A nanobody against a helical face of GlcG

The site on the GlcG protein poses a problem of shape and charge. It is a mostly helical surface where glycine and alanine, which offer little side chain to grip, lie among glutamates, a lysine and a few larger hydrophobic residues. A binder has to cover the low, nonpolar stretches while accommodating the charges beside them.

Target sequence: MTVLTLAKAIEIIGAAFAKGAELELKPLGVSVLDAGAHLVAFQRQDGASFLRPQMSAGKAYGALAIGMGSRRVEAFAKERPHLVAGISDVSGGRVLPVVGGVLIRDTSGTVIGAVGISGDTSDNDEAAAIAGIEAAGFTADPG

Starting nanobody (VHH): DVQLQASGGGSVQAGGSLRLSCVASQNISTIYLLGWYRQVPGSQRERVALIFGDEIKYAGSVEGRFTISRDNAKNSIYLQMNNLKPEDSAVYYCRAASIYSYWGQGTQVTVSS

In silico complex, binder last:
Amino acid sequence: MTVLTLAKAIEIIGAAFAKGAELELKPLGVSVLDAGAHLVAFQRQDGASFLRPQMSAGKAYGALAIGMGSRRVEAFAKERPHLVAGISDVSGGRVLPVVGGVLIRDTSGTVIGAVGISGDTSDNDEAAAIAGIEAAGFTADPG
Amino acid sequence: DVQLQASGGGSVQAGGSLRLSCVASQNISTIYLLGWYRQVPGSQRERVALIFGDEIKYAGSVEGRFTISRDNAKNSIYLQMNNLKPEDSAVYYCRAASIYSYWGQGTQVTVSS
Repeated sequence: MTVLTLAKAIEIIGAAFAKGAELELKPLGVSVLDAGAHLVAFQRQDGASFLRPQMSAGKAYGALAIGMGSRRVEAFAKERPHLVAGISDVSGGRVLPVVGGVLIRDTSGTVIGAVGISGDTSDNDEAAAIAGIEAAGFTADPG
Repeated sequence: DVQLQASGGGSVQAGGSLRLSCVASQNISTIYLLGWYRQVPGSQRERVALIFGDEIKYAGSVEGRFTISRDNAKNSIYLQMNNLKPEDSAVYYCRAASIYSYWGQGTQVTVSS
């Protein structure tokens, strides 16, 4: 069982920022949570909104809590809004059901954490998260 | 701050070659995005060649003619430009990006027909 280390979380964040630079994105905030949904690392680029820690973490948290990448979580929230709102309430309001939360899977397919990104469009946030996860040698599952 | 110093530009006839160099003031071995961009006056800066981690990407117009490389020991990135064409004339800028994005000051490349 692979454990998500701080060193790997920092690699993920750095590569996500580099992808944002490649795509010319607005300033990002990036959260990396472990499999227990505990914050391992967060970094915010200069000029990013002060709410980026909560938004990025909420996207990653939602993916972990529901067990699917945020693209599927967002679709689920549109289809069954009562259920997703209830899950967020049960969690203490920690779920943001919006694209930009990506599960981190090891080579065996086990979820070892999630990345959440906020700062640009949801599709671009997802692209940066995928690039960060893959650069660190893991498999990205956006849903 | 990372300071980038670009050099190696100049004038050359079509079909010729140039090698651009960009020296960073700090260690670049951990920087995920290194690249060269170019700009013609009045146009937006365009991507020419990038190193992203272990992956290298080129603009279609330069693929097969340009080669980007890095030398971590010298904190340098290079752009070898072969078979130059007049449309390659521009100011070339190097870039290093991770949490922060840094640009060199540019070096002029002029290709005459």

All structures and binding outcomes here are computational estimates, and none has been measured. Numbering is sequential along each chain and follows no antibody scheme. Swaps are always in the binder, and target residues are marked as such.

1. I99->E, in CDR3, is predicted to destabilize the complex relative to the starting design. I99 rests against target F17, whereas the mutant cannot be placed reliably on the target. A likely reason is that a carboxylate is costly to strip of water and makes a poor partner for an aromatic face. I99 stays.

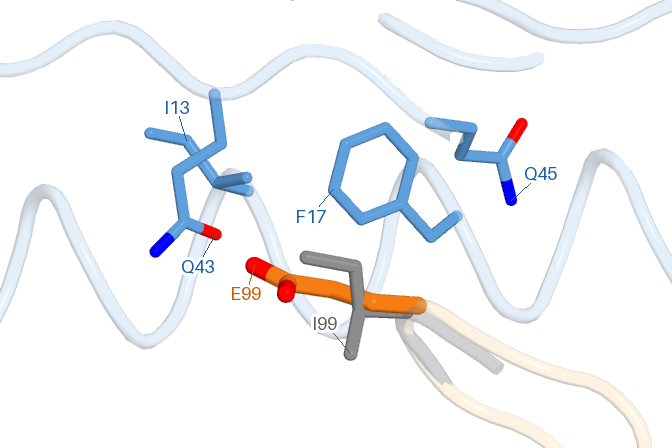
I99->E overlaid on the earlier design's pose near target I13, F17, Q43 and Q45, with the old side chain gray, the new one orange and target residues blue. Dashes in these pictures mark polar contacts in a single prediction; the description keeps to bonds found in a majority of the models.

2. With L33->N, in CDR1, computed binding goes down. Leucine lies against target A21 and E22, and with asparagine no dependable binding geometry emerges. The two side chains are similar in size, which suggests that the alanine methyl and the glutamate's methylenes prefer a nonpolar neighbor. The starting design remains the best so far.

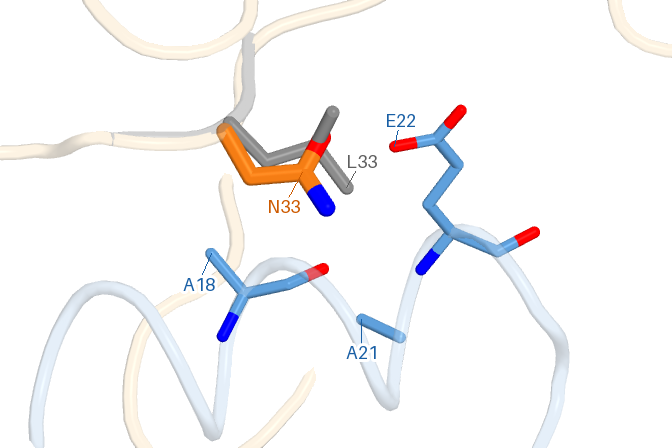
L33->N superimposed on the earlier design's pose, beside target A18, A21 and E22.

3. I31->F + I99->Q comes out far ahead in the prediction. Position 31, in CDR1, has no persistent target contact with either side chain. At position 99, glutamine keeps the contact with target F17, adds target G14, and hydrogen bonds to target Q43 and the backbone of target I10. Its neutral amide can donate hydrogen bonds, which the glutamate of mutant 1 cannot. That makes Q99 a plausible source of the gain, although neither swap is tested alone. Both are carried forward.

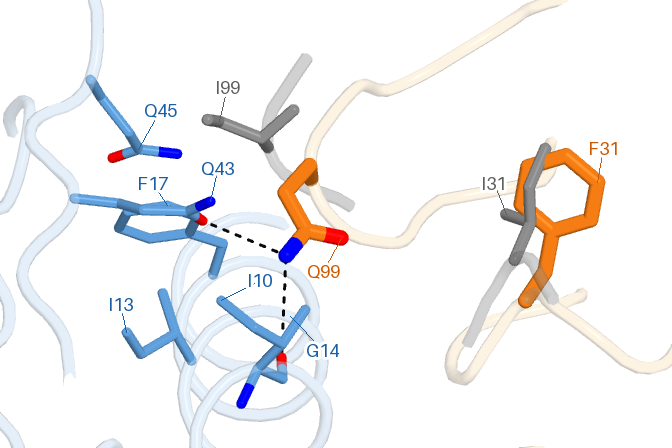
I31->F + I99->Q, shown with target I10, I13, G14, F17, Q43 and Q45.

4. For F52->A + R95->V, predicted affinity is much lower than for the best design so far. F52, in CDR2, covers target A18, K19 and A131. R95, in CDR3, leans on target A21 and hydrogen bonds to its backbone. Both replacements are much shorter, and the mutant's placement is uncertain. Lost packing and a lost hydrogen bond could each contribute, but this pair cannot separate them. Neither swap is kept.

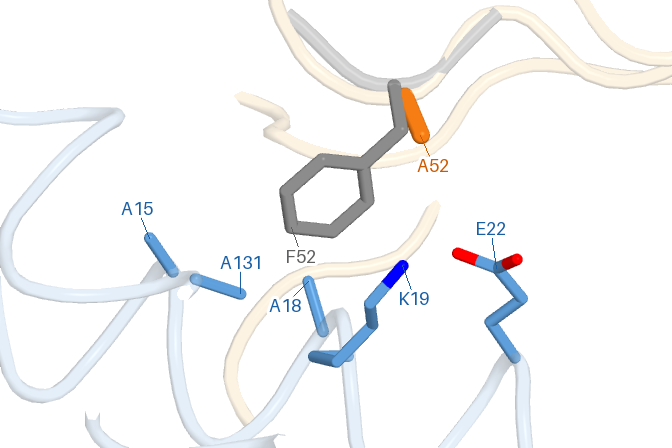
F52->A laid over the earlier design's pose, with target A15, A18, K19, E22 and A131.

5. L50->T, in CDR2, is predicted to stabilize the complex. Leucine presses against target E22, while the smaller, more polar threonine only grazes it. Nearby, binder E55 gains a salt bridge to target K19 but also approaches the like charge of target E22, and binder R47 loses its hydrogen bond to that glutamate's backbone. Less hydrophobic bulk may suit this charged patch, though the mixed changes leave the cause open. T50 joins the best design so far.

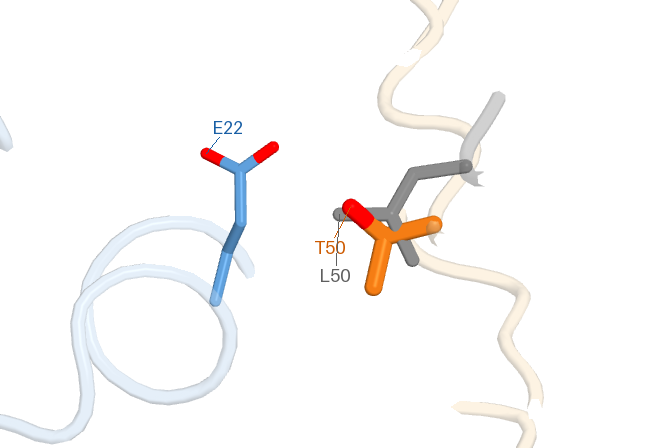
L50->T next to target E22.

6. R95->L is predicted to be very damaging. Arginine hydrogen bonds to the backbone of target A21, whereas leucine makes no lasting contact with the target. Other contacts appear: binder L33 meets target A18, binder Y37 meets target E24, and binder T50 hydrogen bonds to target E22. Binder E55 also ceases to crowd target E22. These changes do not compensate, which points to the value of arginine's reach and donor groups. R95 is retained.

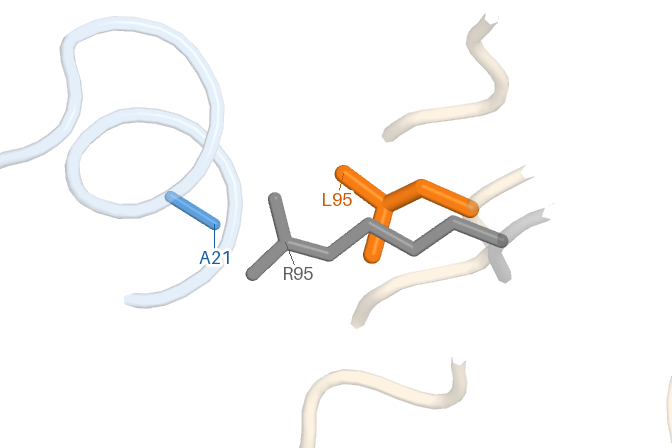
R95->L next to target A21.

7. With G53->V, in CDR2, computed binding goes up. Glycine has no consistent partner on the target, and valine just brushes target A135. So light a contact hardly explains the gain. The branched residue may also restrict the loop beside binder F52, but that is conjecture. V53 is carried forward.

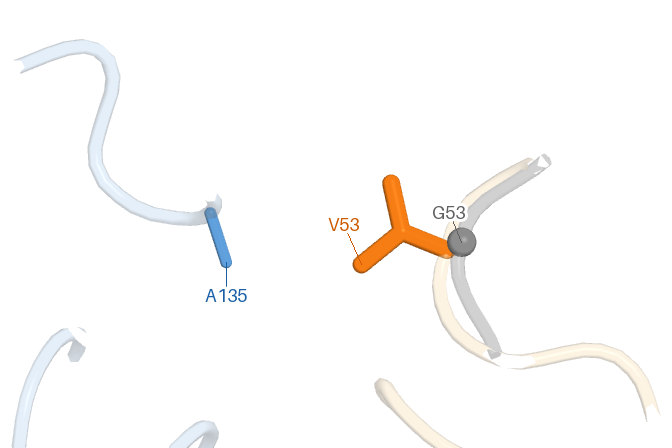
G53->V with target A135.

8. F52->L falls far behind in the prediction. The phenyl ring spans target A15, A18, K19 and A131, while leucine touches target A18, K19 and E22. The binder shifts, losing the salt bridge from its E55 to target K19 and the contact between its Q99 and target G14. Hydrophobicity alone seems insufficient here, and the broad ring probably helps set the binder's position. F52 stays.

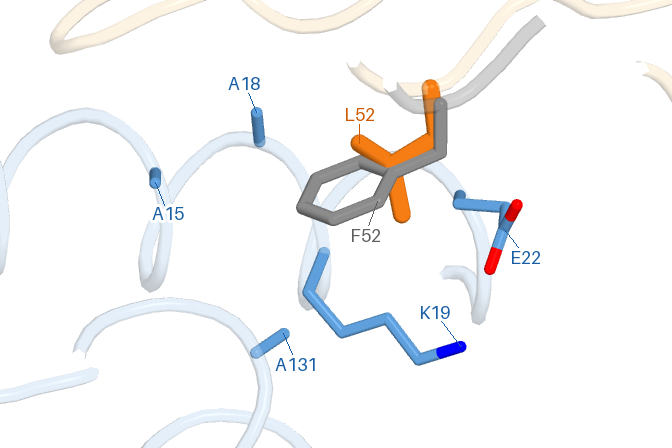
F52->L among target A15, A18, K19, E22 and A131.

9. Y32->L, in CDR1, is predicted to destabilize the complex strongly. Tyrosine lies across target G14, A15 and A135. Leucine reaches only target A15, and binder F52 loses its own contact with that alanine. Glycine and alanine leave a shallow surface that a flat ring can presumably cover better than a short, branched chain. The swap is dropped.

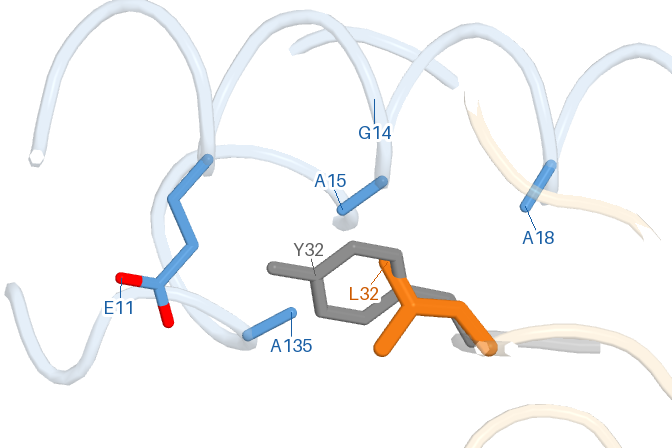
Y32->L with target E11, G14, A15, A18 and A135.

10. Predicted affinity is lower with Y32->M. Methionine keeps target A15 but trades target G14 and A135 for E11 and A18. The penalty is smaller than with leucine, perhaps because a longer, flexible chain finds other surface to touch, though it still does not reproduce the ring's fit. Y32 remains.

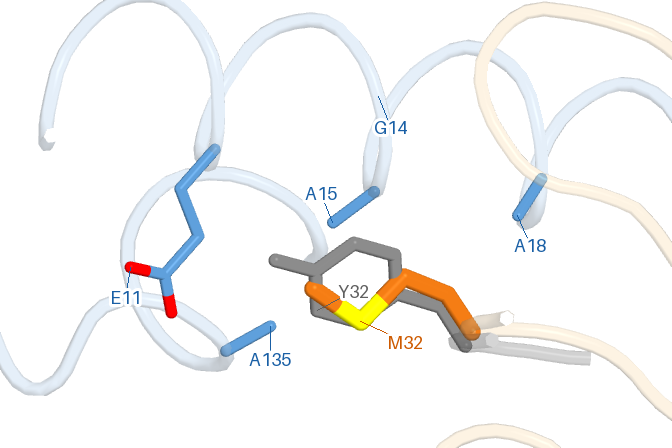
Y32->M with target E11, G14, A15, A18 and A135.

11. S101->T, in CDR3, is predicted to be tolerated, with essentially no change in binding. Both residues only skim target A21, so the added methyl group appears to have little to act on. The best design so far keeps S101.

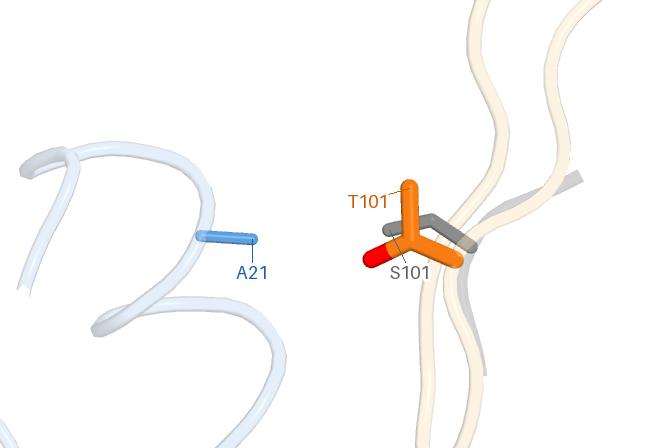
S101->T beside target A21.

12. With Y32->R + F52->I, computed binding goes down sharply. The two rings together cover target G14, A15, A18, K19, A131 and A135, and without them the prediction settles on no trustworthy arrangement. Placing a charge over small nonpolar residues and shrinking the side chain at 52 may both hurt, in line with the single swaps at these positions. The pair is discarded.

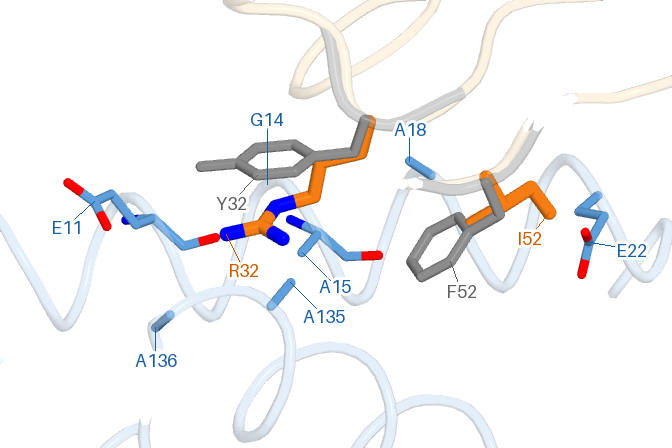
Y32->R + F52->I overlaid on the earlier design's pose, with target E11, G14, A15, A18, E22, A135 and A136.

13. Y32->R + R95->L comes out far behind in the prediction. It removes both the ring over target G14, A15 and A135 and the side chain that hydrogen bonds to target A21. The mutant's position is too uncertain for new contacts to be read. R95->L alone already carries a large predicted cost, so the share due to R32 is unknown. Neither swap is adopted.

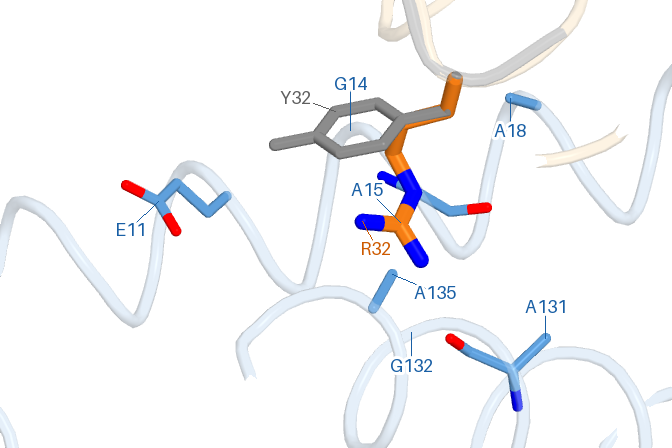
Y32->R superimposed on the earlier design's pose, with target E11, G14, A15, A18, A131, G132 and A135.

14. S98->Q, in CDR3, leaves predicted affinity about level. Despite its length, glutamine makes the same glancing contacts as serine with target G14, F17 and A18, while binder F52 loses touch with target A15. Unlike its neighbor Q99, this amide finds no hydrogen bond on the target, which may be why it adds nothing. S98 stays.

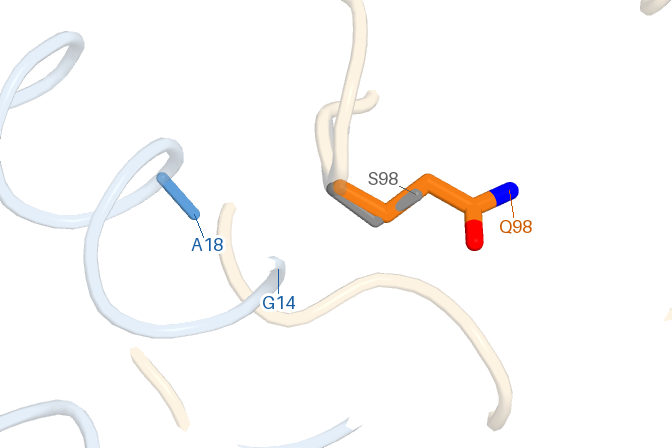
S98->Q near target G14 and A18.

15. F52->M is predicted to be highly damaging. Methionine holds on to target A18 and K19 but gives up target A15 and A131. The salt bridges from binder E55 to target K19 and from binder K57 to target E22 both disappear, as does the unfavorable approach of binder E55 to target E22. As with leucine, the ring seems to support the nearby charge pairs as well as its own packing. F52 is kept.

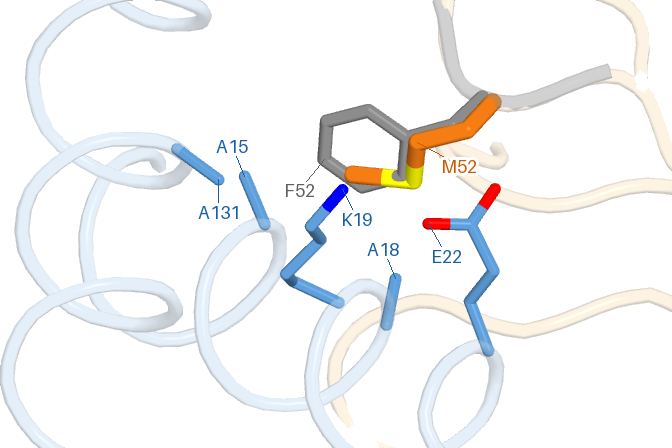
F52->M among target A15, A18, K19, E22 and A131.

The best design overall is mutant 7, which carries I31->F + L50->T + G53->V + I99->Q. Its interface is modelled with confidence, and it comes out far ahead of the starting nanobody in the prediction.

Final sequence: DVQLQASGGGSVQAGGSLRLSCVASQNISTFYLLGWYRQVPGSQRERVATIFVDEIKYAGSVEGRFTISRDNAKNSIYLQMNNLKPEDSAVYYCRAASQYSYWGQGTQVTVSS

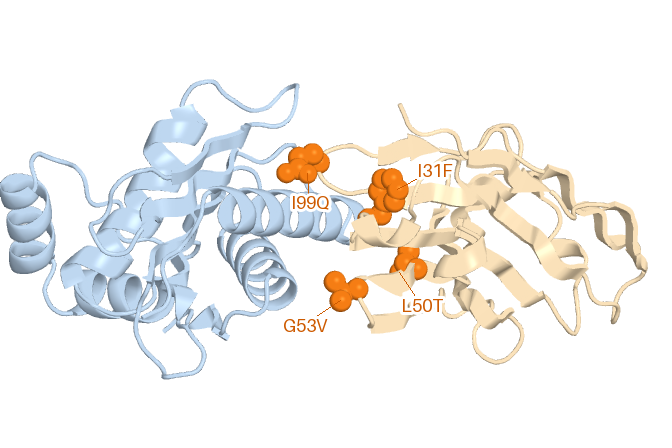
The whole final complex, with the target pale blue, the binder pale orange and the side chains that differ from the start as orange spheres.

For this target, the predictions favor aromatic rings at binder positions 32 and 52, laid over the glycine- and alanine-rich helical surface, and a nonpolar L33 against target A21 and E22. They also favor long side chains that hydrogen bond to the target backbone: R95 to target A21, and Q99, introduced together with F31, to target I10. Binder E55 and K57 pair with target K19 and E22, respectively. At the margins, threonine is preferred to leucine at 50 and valine to glycine at 53, while the swaps tried at 98 and 101 make little difference. The predictions argue against replacing either ring with an aliphatic chain, shortening R95 to a hydrophobic residue, putting a polar amide at 33, or placing a negative charge at 99 beside target F17.